User: The target is a bacterial 4Fe-4S dicluster domain-containing protein, and the binder is an antibody Fv, numbered sequentially along each chain.

Target: MLVIYPKWCKACGICYDLCPQGTLDSDDEGKVYIKYPETCTGCRICELHCPDFAILVTGEPRKAPKAPDK

Starting binder: VH: QVQLVQSGAEVKKPGSSVKVSCKASGGSSRFVYDSWVRQAPGQGLEWMGWIMELAGMDNYAQKFQGRVIITADESSNTAYMELNSLKSEDTAVYYCAKHSPRLAYDSSRYYAEWEAIWGQGTMVTVSS VL: DIVLTQTPLSLPVSLGDQASISCRSSQSSKDRRRTLYNHWYLQKPGQSPKLLIYKVSNRASGVPDRFSGSGSGTDFTLKISRVEAEDLGVYFCSQGYKFRDLTFGAGTKLELK

Here is the predicted structure of the unmutated complex.
Amino acid sequence: MLVIYPKWCKACGICYDLCPQGTLDSDDEGKVYIKYPETCTGCRICELHCPDFAILVTGEPRKAPKAPDK
Amino acid sequence: QVQLVQSGAEVKKPGSSVKVSCKASGGSSRFVYDSWVRQAPGQGLEWMGWIMELAGMDNYAQKFQGRVIITADESSNTAYMELNSLKSEDTAVYYCAKHSPRLAYDSSRYYAEWEAIWGQGTMVTVSS
Amino acid sequence: DIVLTQTPLSLPVSLGDQASISCRSSQSSKDRRRTLYNHWYLQKPGQSPKLLIYKVSNRASGVPDRFSGSGSGTDFTLKISRVEAEDLGVYFCSQGYKFRDLTFGAGTKLELK
């Protein structure tokens, strides 16, 4: 579903700022990691906005759940 | 630079509907959120809802649930907000806002710099 | 629901003064599933709001460094080190999950005394 290449990641934070499901988070160096892999819907927003191609989305997207809790 | 241009002012009767447009032009920003905020005369800002079209997600403030529909047409770079069953208390200026991150670099690190672009506002007057 | 309380509601100043505006949230910014972020907007007379500070302390593009934001938990502050005429208007704090599900404070009017 998600593939991360940490060596390519420059710790800009765009991907985990964007993720609507909270799937991604930052490590101690600010680099992206997958915190909750089961929440990924495959929407590809993180891939589309990663300037370093450090994160890729594979497979078919899943239907998003109902609107998230406030 | 990118500008958001909204459709013109409207005068509506109670019980009717309004659909306000918001067109982005003049840039290449990849917007992530399309949101709508209104401001009644002499009052503060009130969030109405957002869409994240690429994620297939939306959410609406409870106050507007069932009365508001936010949509986007990527082919025309235009977002829309439709508010149904208008009441006099819906008289307000309606703003669209679009948000995007972009890569920035400072000293020795990369970071996300966020931009928020607002339309000029659309006055909707609901008179009984 | 999140309630944001801004103080003061009106802040008269002279040009060159320092200004400080507070925003208190009814909920802590630490939500286990999603992080609440505090933002600041400026609405000048006759204009639409503009993003000033996002995610507590980051200046938006083009915002002068005389503006700074700080805070954590429930208490957030916007400071202007030296007020200029172009800074006059109404300042709104807001909170949301990133830029989603926003709630706004009532506003603080920065005006000449």
């Amino acid at each position: 579903m998600l593939v991360i290449y940490p060596k390519w990641c420059k710790a800009c934070g765009i991907c985990y700022d964007l993720c609507p499901q909270g799937t991604l988070d930052s490590d101690d160096e600010g680099k992206v990691y997958i915190k909750y892999p089961e929440t990924c819907t495959g929407c590809r927003i993180c891939e589309l906005h990663c300037p370093d191609f450090a994160i890729l989305v594979t497979g078919e997207p899943r239907k998003a759940p109902k609107a998230p809790d406030k | 630079q990118v500008q958001l241009v909204q459709s013109g002012a409207e005068v509506k009767k109670p019980g009717s509907s309004v659909k306000v447009s918001c067109k982005a032009s003049g840039g290449s920003s990849r917007f992530v959120y399309d949101s709508w905020v209104r401001q009644a005369p002499g009052q503060g800002l009130e969030w109405m809802g957002w869409i994240m079209e690429l994620a297939g997600m939306d959410n609406y403030a409870q106050k507007f649930q069932g009365r508001v529909i936010i949509t986007a047409d990527e082919s025309s770079n235009t977002a829309y907000m439709e508010l149904n069953s208008l009441k006099s208390e819906d008289t307000a200026v309606y703003y669209c806002a679009k948000h995007s991150p972009r890569l920035a670099y400072d000293s020795s690190r990369y970071y996300a710099e966020w931009e928020a672009i607002w339309g000029q506002g659309t006055m909707v007057t609901v008179s009984s | 629901d999140i309630v944001l309380t801004q103080t003061p509601l009106s802040l008269p100043v002279s040009l060159g003064d320092q200004a400080s505006i507070s925003c208190r949230s009814s909920q802590s910014s630490k939500d286990r599933r999603r992080t609440l972020y505090n933002h600041w907007y400026l609405q000048k007379p006759g204009q639409s709001p503009k993003l000033l500070i996002y995610k507590v302390s980051n200046r938006a593009s083009g915002v002068p460094d005389r503006f700074s934001g700080s805070g954590s938990g429930t208490d957030f502050t916007l400071k202007i080190s030296r007020v200029e005429a172009e800074d006059l208007g109404v300042y709104f704090c807001s909170q949301g999950y990133k830029f989603r599900d926003l709630t706004f404070g009532a506003g603080t009017k920065l005006e000449l005394k």

Where does the antibody sit?

Expert: It covers a largely nonpolar patch formed by target C12, I14, L18, P20, C43, I45 and P51, with charged K10 and D17 alongside. The heavy chain (HC) supplies most of the contacts and the light chain (LC) the rest. Every structure and binding effect here is computed, not measured. Each round is compared with the reference, the best design so far.

User: The first round is R to N at LC position 33, where arginine has no lasting target contact. What happens?

Expert: Affinity is expected to stay about level, so the reference stands. Asparagine only grazes target Q21, G22 and Y36, probably too lightly to matter.

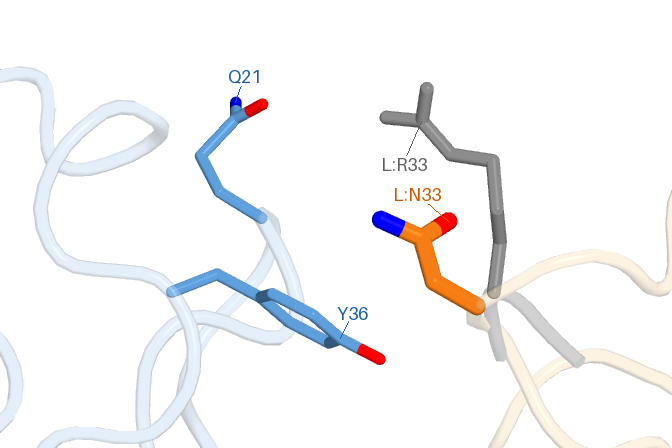
LC position 33 goes from R (gray) to N (orange) near target Q21 and Y36 (blue). In every panel, a dashed line is a polar contact in that particular model; the text follows the consensus of the predictions, so the two can differ.

User: And F to Y at HC position 31, which also lacks a steady contact?

Expert: No real change is predicted, and the edit is dropped. Tyrosine does not engage the target either, leaving its hydroxyl without a partner there.

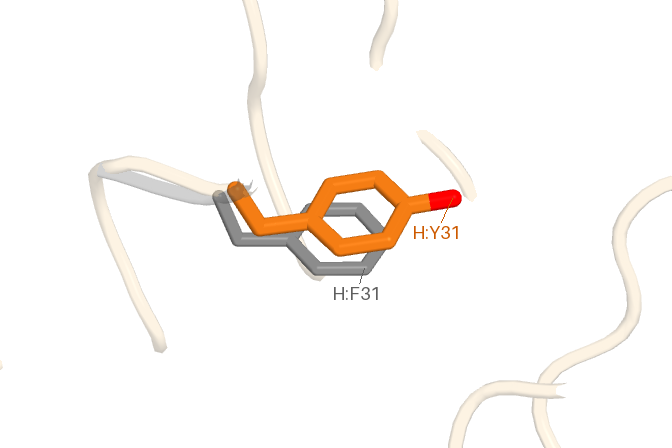
F to Y at HC position 31, with no target residue close enough to draw.

User: What about V to I at HC position 32, R to L at LC position 34 and Y to M at LC position 97? The valine rests on target L18, while the others brush P68 and K70, respectively.

Expert: Together they are expected to leave affinity much the same, and none is kept. Isoleucine adds target H49, leucine meets Q21 and methionine makes no stable contact. LC R33 also bonds to the Q21 backbone, but extra contacts need not bring a net gain.

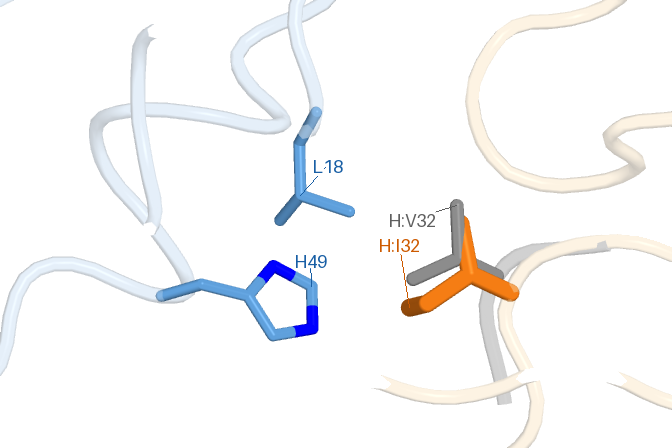
V to I at HC position 32, beside target L18 and H49.

User: Next come A to T at HC position 112 and D to S at LC position 101. The alanine touches target I14 and forms a backbone-to-backbone hydrogen bond with C12; the aspartate holds nothing steadily.

Expert: Predicted affinity is similar, so the reference remains. The variant's placement is uncertain, so whether threonine preserves that bond is unknown.

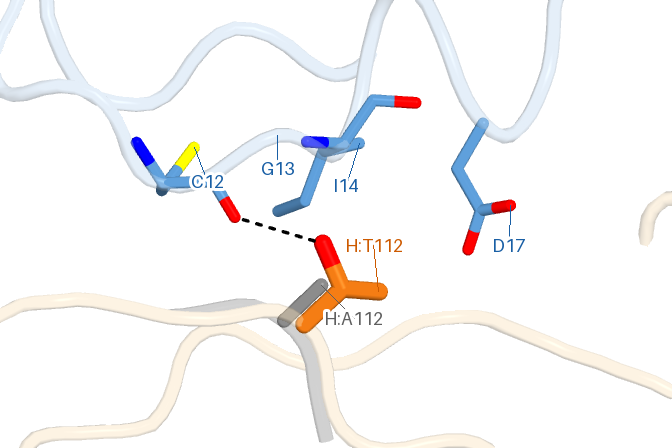
A to T at HC position 112, near target C12, G13, I14 and D17.

User: How does R to K at LC position 100 fare? Arginine lies against target P20 and hydrogen-bonds to its backbone.

Expert: It comes out roughly neutral for predicted affinity and is not adopted. Lysine keeps the charge but only skims P20, suggesting that this bond contributes little.

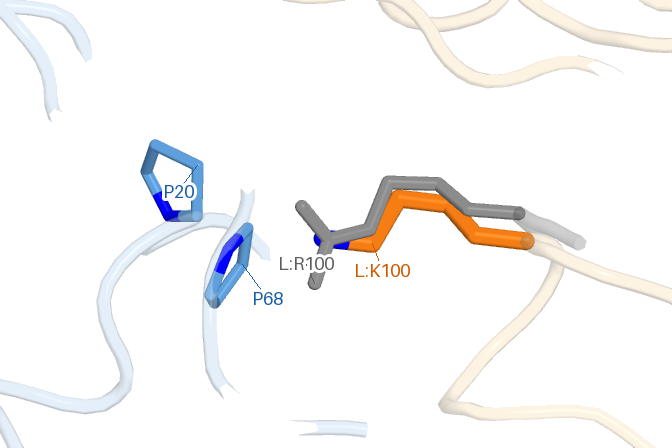
R to K at LC position 100, with target P20 and P68.

User: And Y to D at HC position 111, which lightly touches target C12?

Expert: This is expected to reduce affinity, so tyrosine stays. No reliable pose emerges. The ring may support CDR-H3, or a negative charge may be unwelcome beside this nonpolar surface.

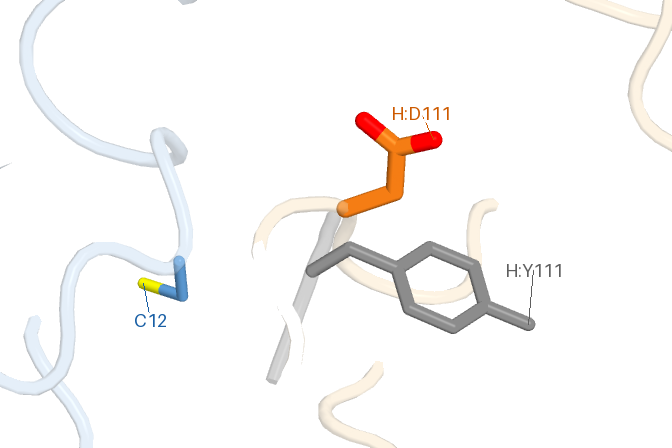
Y to D at HC position 111, next to target C12.

User: Now take M to S at HC position 57, R to S at LC position 32 and R to N at LC position 33. Methionine contacts target P20, R32 grazes Y36, and R33 has no regular partner.

Expert: The combination is expected to enhance affinity greatly and becomes the reference. HC S57 retains P20, while LC N33 settles against target K70 and LC S32 brushes it. HC V32 gains target I45, and LC R100 bonds to the D17 and C19 backbones. Removing arginines may ease the approach to positively charged K70. The asparagine edit was neutral alone, so credit belongs to the set.

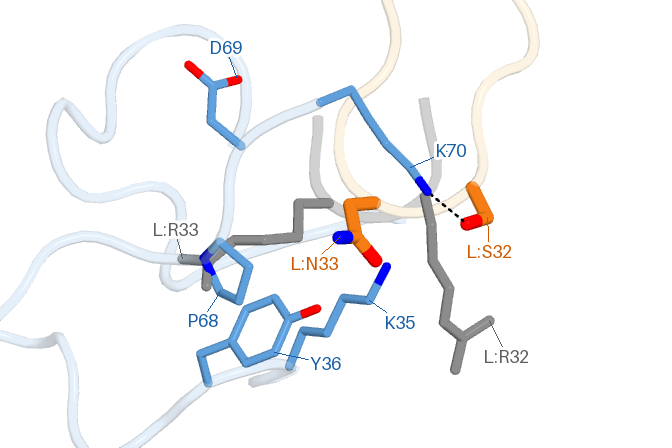
R to S at LC position 32 and R to N at 33, with the old binder overlaid on the new pose near target K35, Y36, D69 and K70.

User: What follows from M to F at HC position 52 with D to K at LC position 101? Methionine leans on target P20, and aspartate still has no steady contact.

Expert: A large reduction in affinity is expected, and both are discarded. The pose is too uncertain to interpret. A rigid ring or the charge reversal could be responsible, and this round cannot separate them.

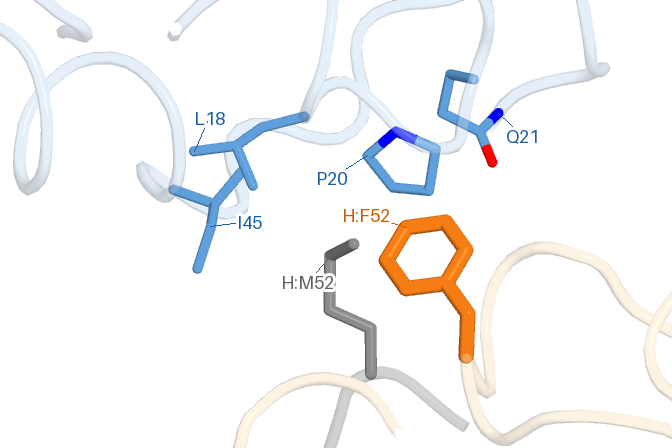
M to F at HC position 52, overlaid on the earlier pose near target L18, P20, Q21 and I45.

User: What about P to V at HC position 101, which sits against target I14 and L18?

Expert: Valine is expected to enhance affinity and is carried forward. It touches the same residues, but its branched side chain and freer backbone may fit them better. HC M52 gains target L18, and LC S32 and N33 bond to the D69 backbone, though HC V32 loses I45.

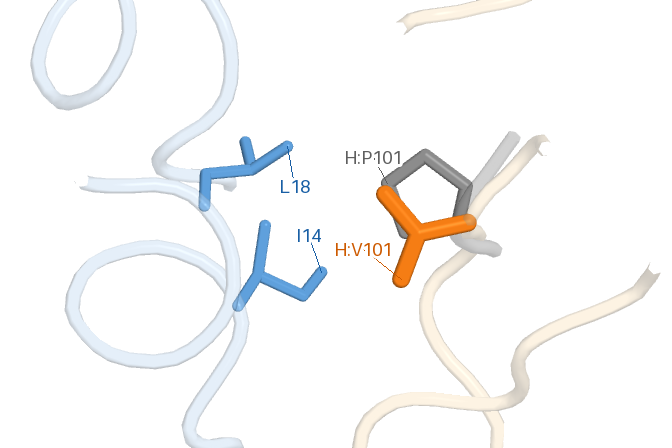
P to V at HC position 101, against target I14 and L18.

User: Consider V to L at HC position 32, D to G at HC position 58 and R to Y at LC position 100. Valine contacts target L18 and H49, the aspartate's backbone bonds to K66, and arginine bonds to the backbones of D17, L18 and C19.

Expert: Predicted affinity falls sharply, so the reference is unchanged. There is no dependable pose. Tyrosine probably cannot reproduce arginine's hydrogen bonding, but either HC edit could also contribute.

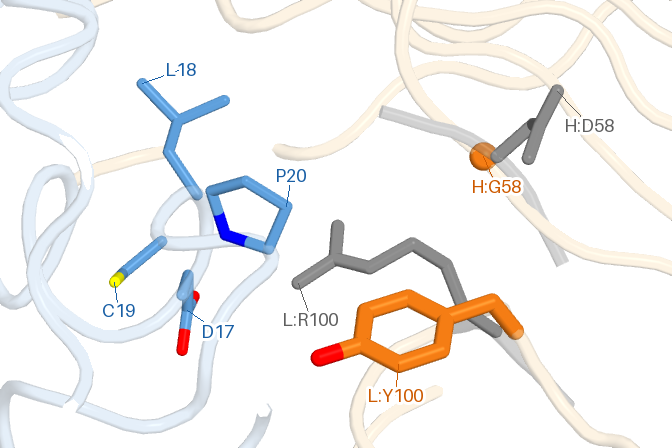
R to Y at LC position 100 and D to G at HC position 58, overlaid on the earlier pose with target D17, L18, C19 and P20.

User: Suppose F to Y at HC position 31 returns, with K to P at LC position 98. Phenylalanine remains unengaged, while lysine forms a salt bridge with target D17.

Expert: The pair is expected to enhance affinity, making it the new reference. Neither new residue holds the target. However, LC F99 gains target L18, HC A55 gains I45 and HC A112 gains G13. HC W114 loses L18, and LC R100 gives up its bonds to D17 and L18. Proline may reshape CDR-L3 favorably, though it is never tried alone.

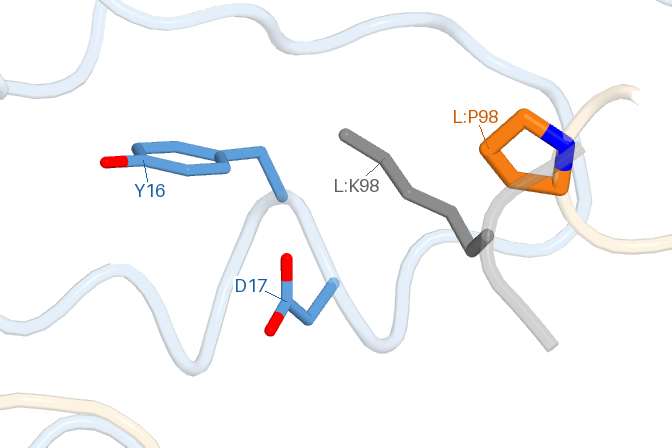
K to P at LC position 98, near target Y16 and D17.

User: How about S to N at HC position 57 and L to A at HC position 103? Serine contacts target P20; leucine spans C12, I14 and P51.

Expert: These are expected to reduce affinity substantially, and neither is retained. Asparagine only skims P20, Q21 and T41, and alanine keeps just P51. Lost nonpolar coverage plausibly outweighs the contacts gained elsewhere, although the edits are not separated.

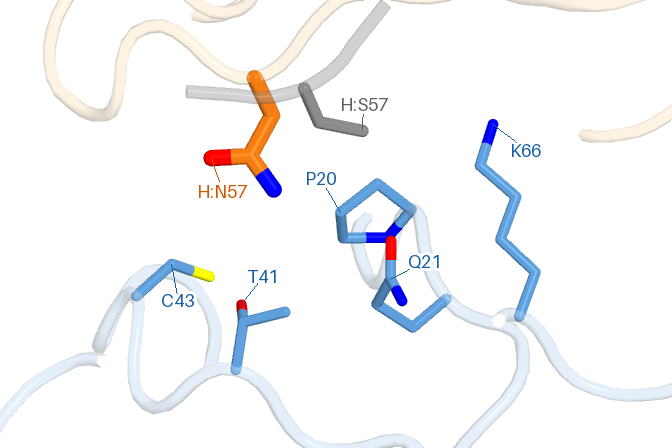
S to N at HC position 57, near target P20, Q21 and T41.

User: And N to Q at LC position 33 with R to A at LC position 100? Asparagine hydrogen-bonds with target K35, D69 and K70. Arginine now lies along K66, bonds to the A67 backbone and salt-bridges D69.

Expert: Much weaker binding is predicted, so both are dropped. Glutamine keeps K35 and K70 and adds P68, but loses the D69 backbone bond, as does LC R34. Alanine has no steady contact. A looser hold on the target's C-terminal tail is the likely cost.

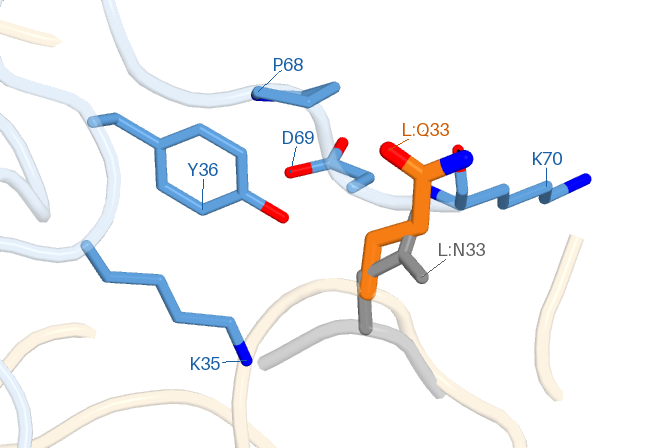
N to Q at LC position 33, among target K35, P68, D69 and K70.

User: What does M to F at HC position 52 do alone? Methionine now touches target P20 and I45.

Expert: It is expected to reduce affinity markedly, so methionine stays. Phenylalanine reaches both residues, but HC V32 loses target L18, HC Y110 loses K10 and HC A112 loses G13. The stiff ring may nudge neighboring loops away, which could also explain the earlier paired result.

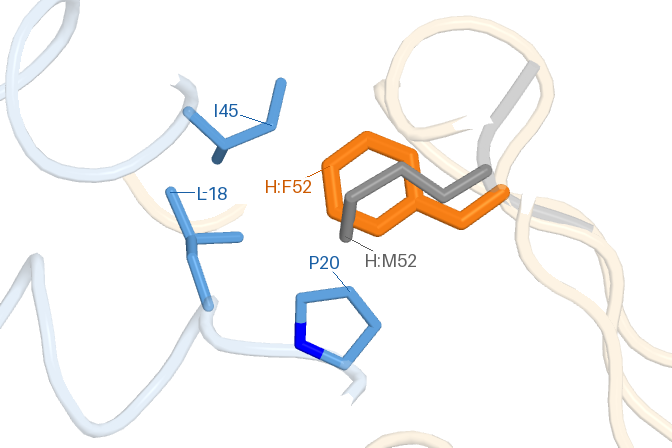
M to F at HC position 52, beside target L18, P20 and I45.

User: What about N to G at HC position 59 and F to V at LC position 99? Asparagine brushes target K66, while phenylalanine covers L18, C19 and P20.

Expert: The expected effect is reduced affinity, and the reference holds. Glycine still brushes K66, but valine loses the ring's contacts. Its shorter reach is a likely cause, though glycine's flexibility may matter too.

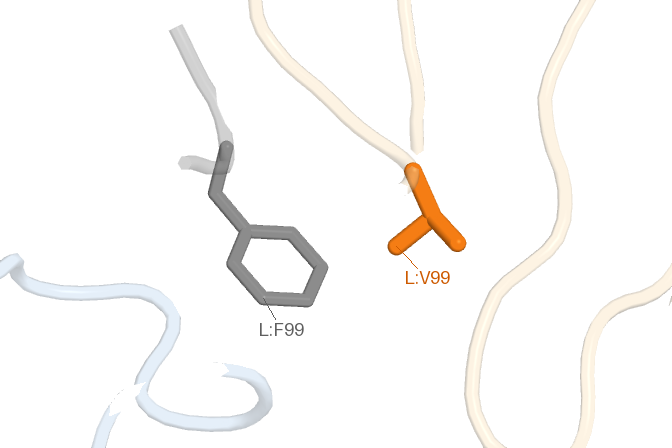
F to V at LC position 99, with the old binder overlaid on the new pose and no target residue close enough to draw.

User: Which design is best overall?

Expert: The one with Y31, S57 and V101 in HC and S32, N33 and P98 in LC. It has a confidently modelled interface and is expected to enhance affinity greatly over the start.

Final binder: VH: QVQLVQSGAEVKKPGSSVKVSCKASGGSSRYVYDSWVRQAPGQGLEWMGWIMELAGSDNYAQKFQGRVIITADESSNTAYMELNSLKSEDTAVYYCAKHSVRLAYDSSRYYAEWEAIWGQGTMVTVSS VL: DIVLTQTPLSLPVSLGDQASISCRSSQSSKDSNRTLYNHWYLQKPGQSPKLLIYKVSNRASGVPDRFSGSGSGTDFTLKISRVEAEDLGVYFCSQGYPFRDLTFGAGTKLELK

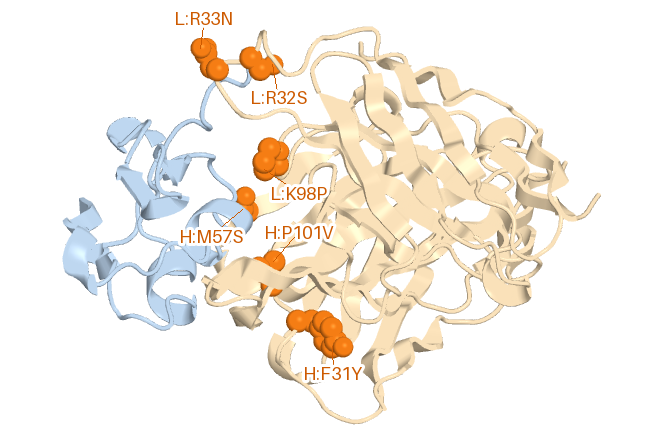
The final complex, with the target pale blue, the binder pale orange and changed side chains as orange spheres.

User: What does this target want from a binder?

Expert: The predictions favor well-fitted nonpolar side chains over the central patch: HC V101 on target I14 and L18, HC L103 on C12, I14 and P51, flexible HC M52 on P20 and I45, and aromatic LC F99 on L18, C19 and P20.

Polar contacts frame it. HC A112 bonds to the target C12 backbone, HC W114 and LC K55 engage D17, and LC N33, R34 and R100 hold the tail around D69. Small HC S57 and LC S32, and LC P98, are favored within the combinations tried.

The clearest edits to avoid are phenylalanine at HC position 52 and aspartate at HC position 111. Shrinking HC L103 or LC F99, or replacing LC R100 with an uncharged residue, also looks unfavorable, although that evidence comes from combined edits.